Side-chain replacements in an antibody Fv against an enterobacterial secretion protein

The binder covers a largely helical surface of its target, a secretion protein from Enterobacterales. The heavy chain lies across two helical segments and an adjoining loop, while the light chain meets a neighbouring patch of leucine and threonine. All structures and outcomes described here come from computation, and no affinity has been measured.

Target sequence: MSTLFRTSLCGAVALLLLAGCQQTAHKPAPPLQAQLDHIALMLAGGHFLRVACGRSEVPDDVKLQRTAMRTAQHRGWDTHAAGYRQLPALTQARYLALQQDNQLLTDKCATLSRSTARFIAAAQADQEDYME

Starting Fv: VH: EVQLQQSGPELVQPGASVKISCKTSGYTLTSYYMHWVKQSHGKSLEWIGGIDPGYGGASYKQSFKDKATLTVDKSSSTAYMELNSLTSEDSAVYYCATRLFVYWGQGTLVTVSA VL: DILLTQSPAILSVSPGERVSFSCRASQSIGNALHWFQQRINGSPRLLIEYATTLLSGIPSRFSGSGSGTDFTLTINSVESEDIADYYCQQFYSSSFTFGSGTKLEIK

Predicted complex (target, then binder):
Amino acid sequence: MSTLFRTSLCGAVALLLLAGCQQTAHKPAPPLQAQLDHIALMLAGGHFLRVACGRSEVPDDVKLQRTAMRTAQHRGWDTHAAGYRQLPALTQARYLALQQDNQLLTDKCATLSRSTARFIAAAQADQEDYME
Amino acid sequence: EVQLQQSGPELVQPGASVKISCKTSGYTLTSYYMHWVKQSHGKSLEWIGGIDPGYGGASYKQSFKDKATLTVDKSSSTAYMELNSLTSEDSAVYYCATRLFVYWGQGTLVTVSA
Amino acid sequence: DILLTQSPAILSVSPGERVSFSCRASQSIGNALHWFQQRINGSPRLLIEYATTLLSGIPSRFSGSGSGTDFTLTINSVESEDIADYYCQQFYSSSFTFGSGTKLEIK
């Protein structure tokens, strides 16, 4: 009967499709390059605010990097991945681009203050915890 | 307390070069841009350029691009400015300043004798 | 370049008088202006940052006001130690500029 033959074939195909769907489970983490770009922009922006804008309340680069890594780890990002070795060079490249941009200094400082505000606040909170 | 200690006065001949030092203490050199400022006798202040002592990269006022070279030595917490091809117009007091001009060195007198 | 015009070139006042220094920018610079004092043979000393903020350690007789293009430094009651040149400086652009200065003399 065609039903028995179709049942056997559909069962094998259905099992393969279900196994394939279950095997596509993945984390919502962004691609590695997007992770690195985000971190590099935050580190470069924080550095610019402290160094060029004279914002002494912004934590130093060591503290900013520590907060960036902790935040990335809490998001489930693999900060031990080999590609993270690019981060220092990428951060420097993003910083040099900020430095060379013809935008007015106070406009850069205002824009970066807004875009890094949450990151800087987290770094300040981390700094207090370590010093206490 | 933040201190910027500059090298002593220089008396030099036209055509020579001079390298002025600015030794920092009371803060980490890489925390802020180091700026350099010229003041000719009886005149106002003129920005020369600035350097990021951490990532490097110097920017210069256009009129100083061929005159001044800014460097840092992180191991000694010292910033430097070299002035080349000196003329009498380069005779001035030169200051280092940091944290967007909050902190200043004591100045270095450069005299270019005829 | 942003031009800063300071007036007058010389202020001559008696001790205890109120004095004001004017700085005008060639374009709007928001609040991105510093005021400096420079005594004879001394380094510039920052008095007022961001047009109005008095630095720690600066006497309260100093104050700053203004924004945009017109800025004022005021000494409420001049003392003999205030004999100096006073400069404004803009940091609105990365091409920093200073005013020509105002000399304060005490009669």

Residues are numbered sequentially along each chain, without a standard antibody scheme. Each design makes one replacement in the reference, meaning the best design so far, and is compared with it. The starting Fv is the first reference.

1. Light-chain Y92D alters CDR-L3, where the tyrosine packs against target L104 and T106 and forms backbone hydrogen bonds with target L105 and T106. Following Y92D, the binder is predicted to bind much more weakly, and the starting Fv remains the reference. No reliable bound arrangement emerges, so the new contacts are unknown. A plausible reason is that aspartate removes the ring and puts a negative charge beside a leucine.

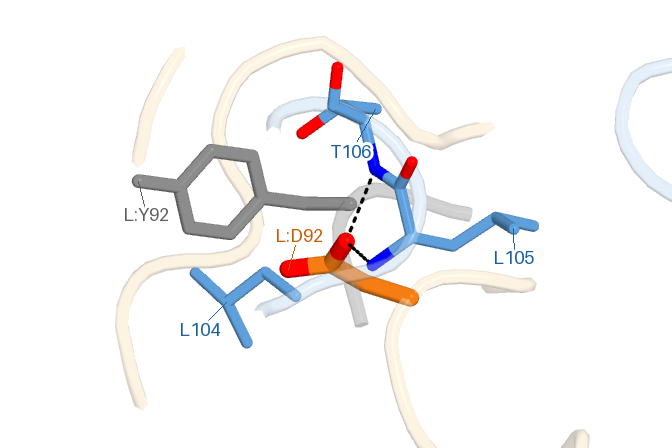
Light-chain Y92D beside target L104, L105 and T106, with the old side chain in gray, the new one in orange and target residues in blue. Dashes in these pictures mark polar contacts in a single prediction; a bond that most other predictions lack is treated as absent in the text.

2. Light-chain Y92H replaces the same tyrosine, which lies against target L104 and T106. Engineered into the reference, Y92H greatly tightens predicted binding, and this design becomes the reference. Histidine retains the packing and the backbone pairing with target L105 and T106, and its side chain now hydrogen-bonds to T106. Elsewhere, heavy-chain Y33 loses a hydrogen bond to target Y95. The site appears to suit a compact, polar ring that can both cover the leucine and engage the threonine.

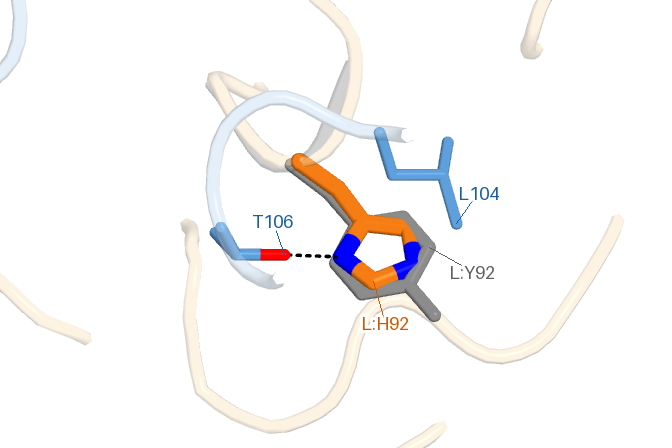
Light-chain Y92H with target L104 and T106.

3. Heavy-chain S31E falls in CDR-H1, where the serine makes a backbone hydrogen bond to target R50. The S31E change is predicted to hurt binding and is not kept. The backbone bond persists, but no salt bridge to the arginine appears, despite the opposite charges. With the contact unchanged, the cause of the loss is unclear.

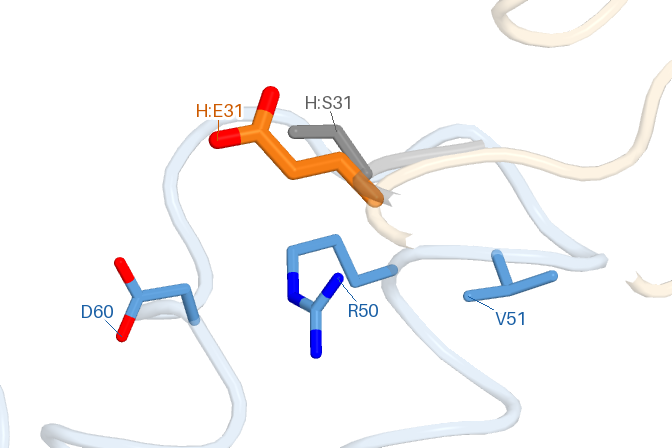
Heavy-chain S31E with target R50, V51 and D60.

4. Heavy-chain D52T changes a CDR-H2 aspartate that hydrogen-bonds to target H47 and Y95 and also packs against Y95. With D52T, predicted binding is far weaker, so the aspartate stays. The complex cannot be modelled with confidence. Threonine can form hydrogen bonds, but its lone hydroxyl probably lacks the reach and charge with which a carboxylate serves both partners.

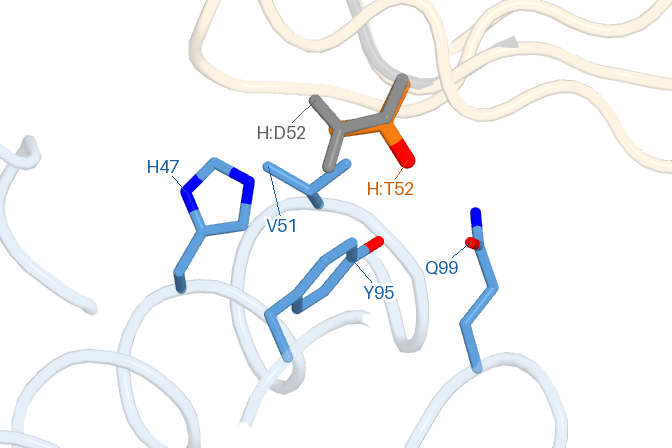
Heavy-chain D52T, laid onto the earlier design's pose, with target H47, V51, Y95 and Q99.

5. Heavy-chain D52Y puts an aromatic residue in place of the aspartate linking target H47 and Y95. Introduced into the reference, it sharply loosens predicted binding and is set aside. No dependable docking is found. Tyrosine also offers a hydroxyl, but at the end of a large ring, which is likely to overshoot the original partners and crowd the site.

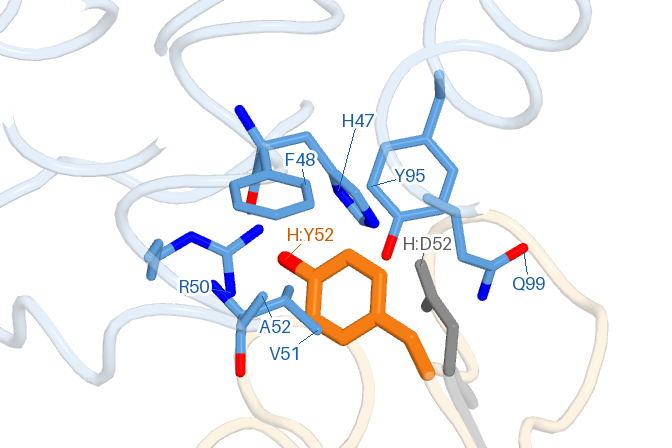
Heavy-chain D52Y, laid onto the earlier design's pose, with target residues including H47, V51, A52 and Y95.

6. Light-chain S94I replaces a CDR-L3 serine that only grazes target L105. The S94I change is expected to hurt binding severely, and the serine is retained. The position of the Fv on the target becomes uncertain. Isoleucine might seem a natural partner for leucine, but its branched side chain may not fit here, or may distort the loop that carries light-chain H92. The slight original contact does not settle the matter.

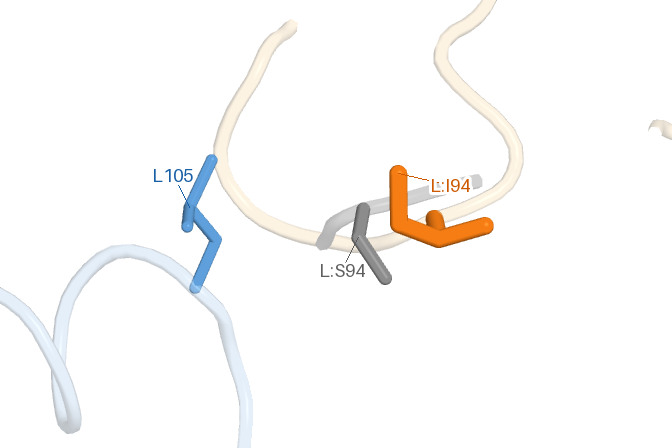
Light-chain S94I, laid onto the earlier design's pose, with target L105.

7. Heavy-chain D52M exchanges the aspartate bonded to target H47 and Y95 for a flexible, nonpolar residue. Following D52M, the binder is predicted to bind far more weakly, leaving the reference unchanged. The model gives no trustworthy complex. Methionine adapts to many cavities but is a poor hydrogen-bonding partner, which suggests that filling this space cannot substitute for the polar bonds.

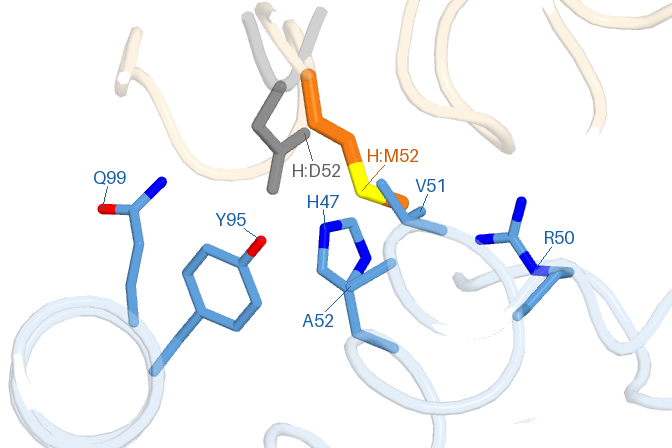
Heavy-chain D52M, laid onto the earlier design's pose, with target residues including H47, V51, Y95 and Q99.

8. Light-chain A32Q lengthens a CDR-L1 residue that makes only marginal contact with target T106. Built into the reference, A32Q greatly weakens modelled binding and is dropped. No well-defined binding mode remains. Light-chain F91 and H92 already pack against T106, so there may be no room for a glutamine, although this cannot be confirmed without a reliable structure.

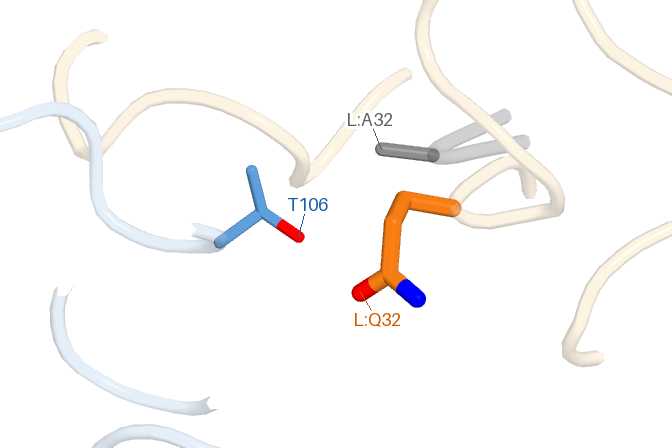
Light-chain A32Q with target T106.

9. Heavy-chain D52F places a nonpolar ring where the aspartate meets target H47 and Y95. The D52F change is predicted to hurt binding badly and is not adopted. Again the Fv has no confident placement. A phenyl ring could in principle stack with histidine or tyrosine, but the added bulk and missing carboxylate apparently outweigh any such benefit.

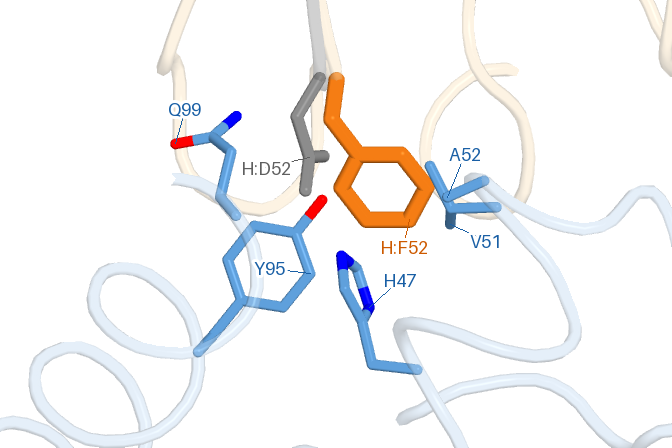
Heavy-chain D52F, laid onto the earlier design's pose, with target H47, V51, A52, Y95 and Q99.

10. Heavy-chain G57S adds a side chain to a CDR-H2 glycine that, in the current reference, only brushes target Q99. Following G57S, the binder is predicted to bind more strongly, and this design, which also carries light-chain Y92H, becomes the reference. The serine hydrogen-bonds to Q99. A small hydroxyl group suits the glutamine amide and probably supplies the gain at little cost in space.

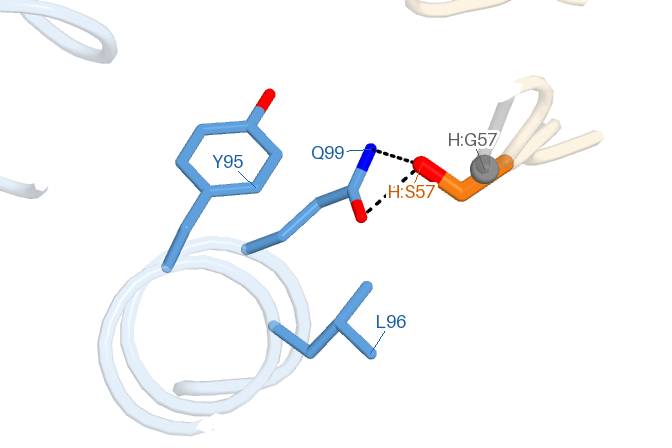
Heavy-chain G57S with target Y95, L96 and Q99.

11. Heavy-chain D52Y is now made alongside heavy-chain S57, again replacing the aspartate that bonds to target H47 and Y95. In this reference, D52Y drastically loosens predicted binding and is discarded. As before, no credible complex is obtained. The nearby bond to target Q99 evidently does not compensate for exchanging the carboxylate for a large ring.

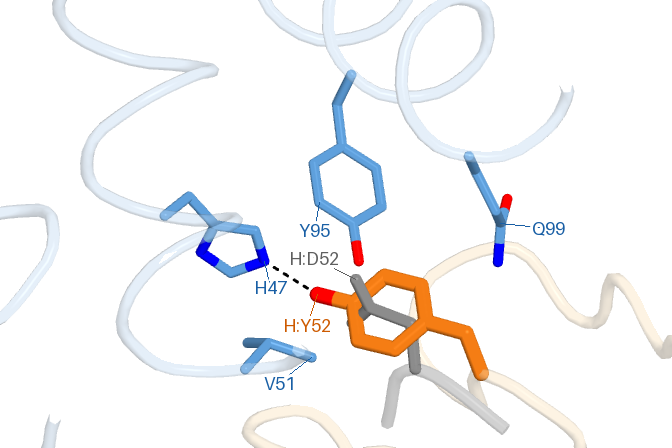
Heavy-chain D52Y with target H47, V51, Y95 and Q99.

12. Heavy-chain R99K alters the CDR-H3 arginine that packs against target G54 and hydrogen-bonds to target S56, both in a loop. The R99K change is roughly neutral for predicted binding, and the reference keeps its arginine. Lysine makes only glancing contact with these residues, and heavy-chain Y32 no longer packs against target R50. That these losses cost so little suggests that the arginine's particular contacts are dispensable, at least when a long, positive side chain remains.

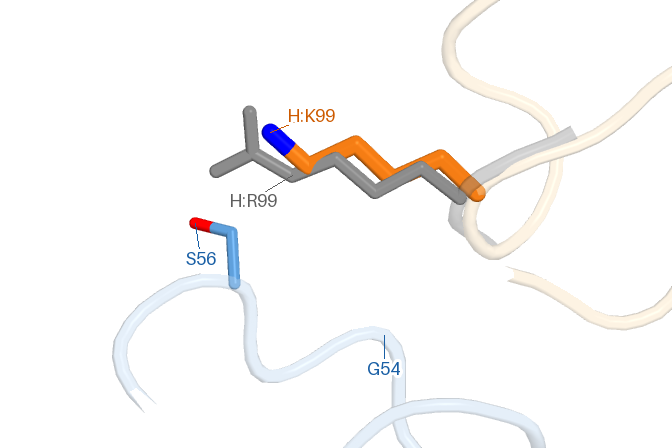
Heavy-chain R99K with target G54 and S56.

13. Heavy-chain Y33M replaces a CDR-H1 tyrosine that pairs backbone to backbone with target V51, packs against V51 and A52, and hydrogen-bonds to target Q99. Following Y33M, the binder is expected to bind more strongly, and this design becomes the reference. Methionine preserves the backbone bond and the packing but gives up the bond to Q99. Its flexible, nonpolar side chain may fit the valine and alanine better than a rigid ring does, while heavy-chain S57 still provides a partner for Q99.

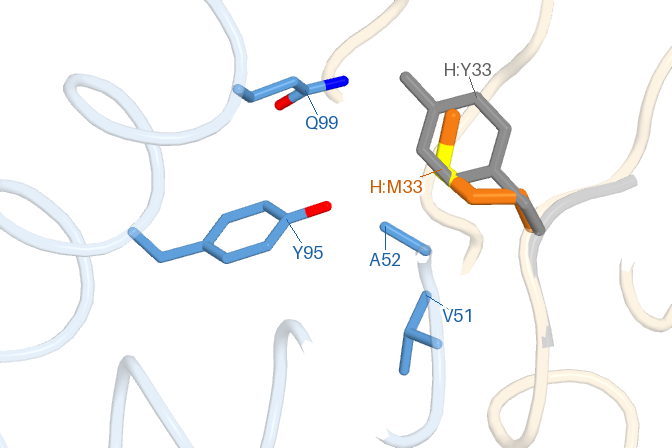
Heavy-chain Y33M with target V51, A52, Y95 and Q99.

14. Heavy-chain Y55L changes a CDR-H2 tyrosine that packs against target H47, Q92 and Y95. Engineered into the reference, Y55L greatly loosens predicted binding and is not carried forward. Leucine still reaches Q92 and Y95 but no longer packs against H47, and heavy-chain S57 loses its backbone hydrogen bond to target Q99. The broad ring seems necessary to span the two helices and may also help position its own loop.

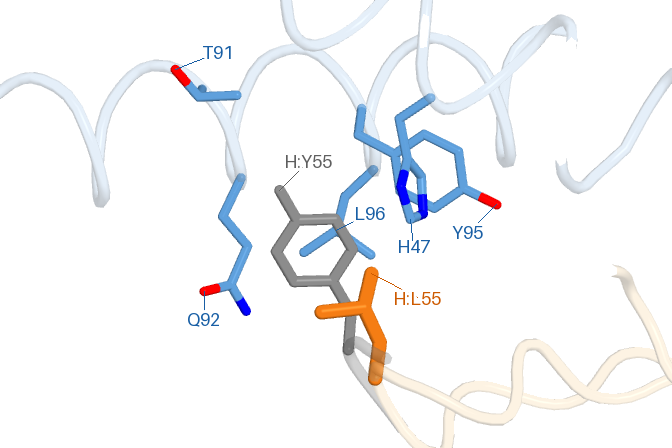
Heavy-chain Y55L with target H47, T91, Q92, Y95 and L96.

15. Heavy-chain Y55P substitutes proline for the same tyrosine lying against target H47, Q92 and Y95. The Y55P change is predicted to hurt binding greatly, so the reference stands. Proline scarcely reaches Q92 and Y95, the H47 contact is gone, and the backbone bond from heavy-chain S57 to target Q99 is again lost. As with leucine, reduced coverage is the likely cause, perhaps compounded by proline's constraint on the backbone.

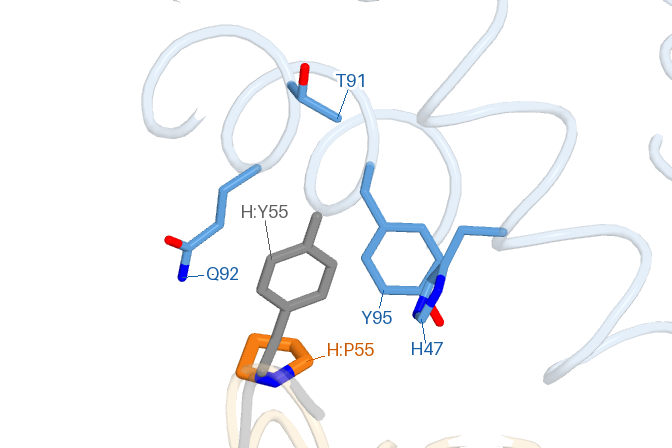
Heavy-chain Y55P with target H47, T91, Q92 and Y95.

The best design overall is design 13, which combines light-chain Y92H with heavy-chain G57S and Y33M. It has a confidently modelled interface and is predicted to bind far more strongly than the starting Fv.

Final Fv: VH: EVQLQQSGPELVQPGASVKISCKTSGYTLTSYMMHWVKQSHGKSLEWIGGIDPGYGSASYKQSFKDKATLTVDKSSSTAYMELNSLTSEDSAVYYCATRLFVYWGQGTLVTVSA VL: DILLTQSPAILSVSPGERVSFSCRASQSIGNALHWFQQRINGSPRLLIEYATTLLSGIPSRFSGSGSGTDFTLTINSVESEDIADYYCQQFHSSSFTFGSGTKLEIK

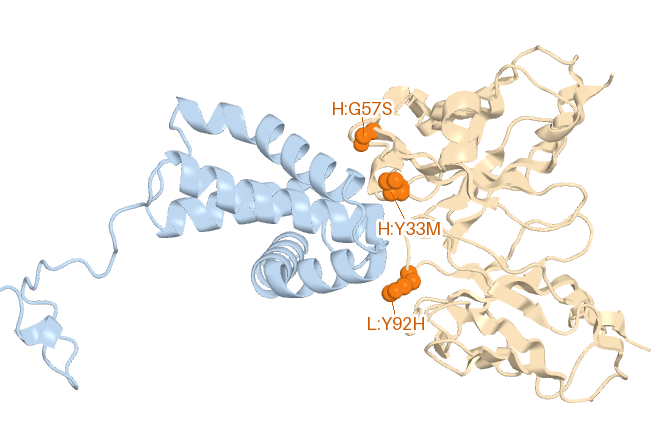
The whole final complex, with the target in pale blue, the binder in pale orange and the side chains that differ from the start as orange spheres.

Against this target, the predictions favor a CDR-H2 that engages H47 and Y95 closely, with aspartate at heavy-chain 52 for hydrogen bonding and tyrosine at heavy-chain 55 for broad packing. They also favor a small hydroxyl at heavy-chain 57, facing target Q99, and methionine at heavy-chain 33, over target V51 and A52. Heavy-chain 99 accepts either arginine or lysine. On the light chain, histidine is preferred at position 92, where it packs and hydrogen-bonds along target L104 to T106, flanked by the untested F91 and F96.

The predictions disfavor threonine, methionine or aromatic residues at heavy-chain 52, leucine or proline at heavy-chain 55, and acidic residues at light-chain 92 or heavy-chain 31. Light-chain 32 and 94 are best left small: although they contact the target only lightly, the larger side chain tried at each brings a steep loss in predicted binding.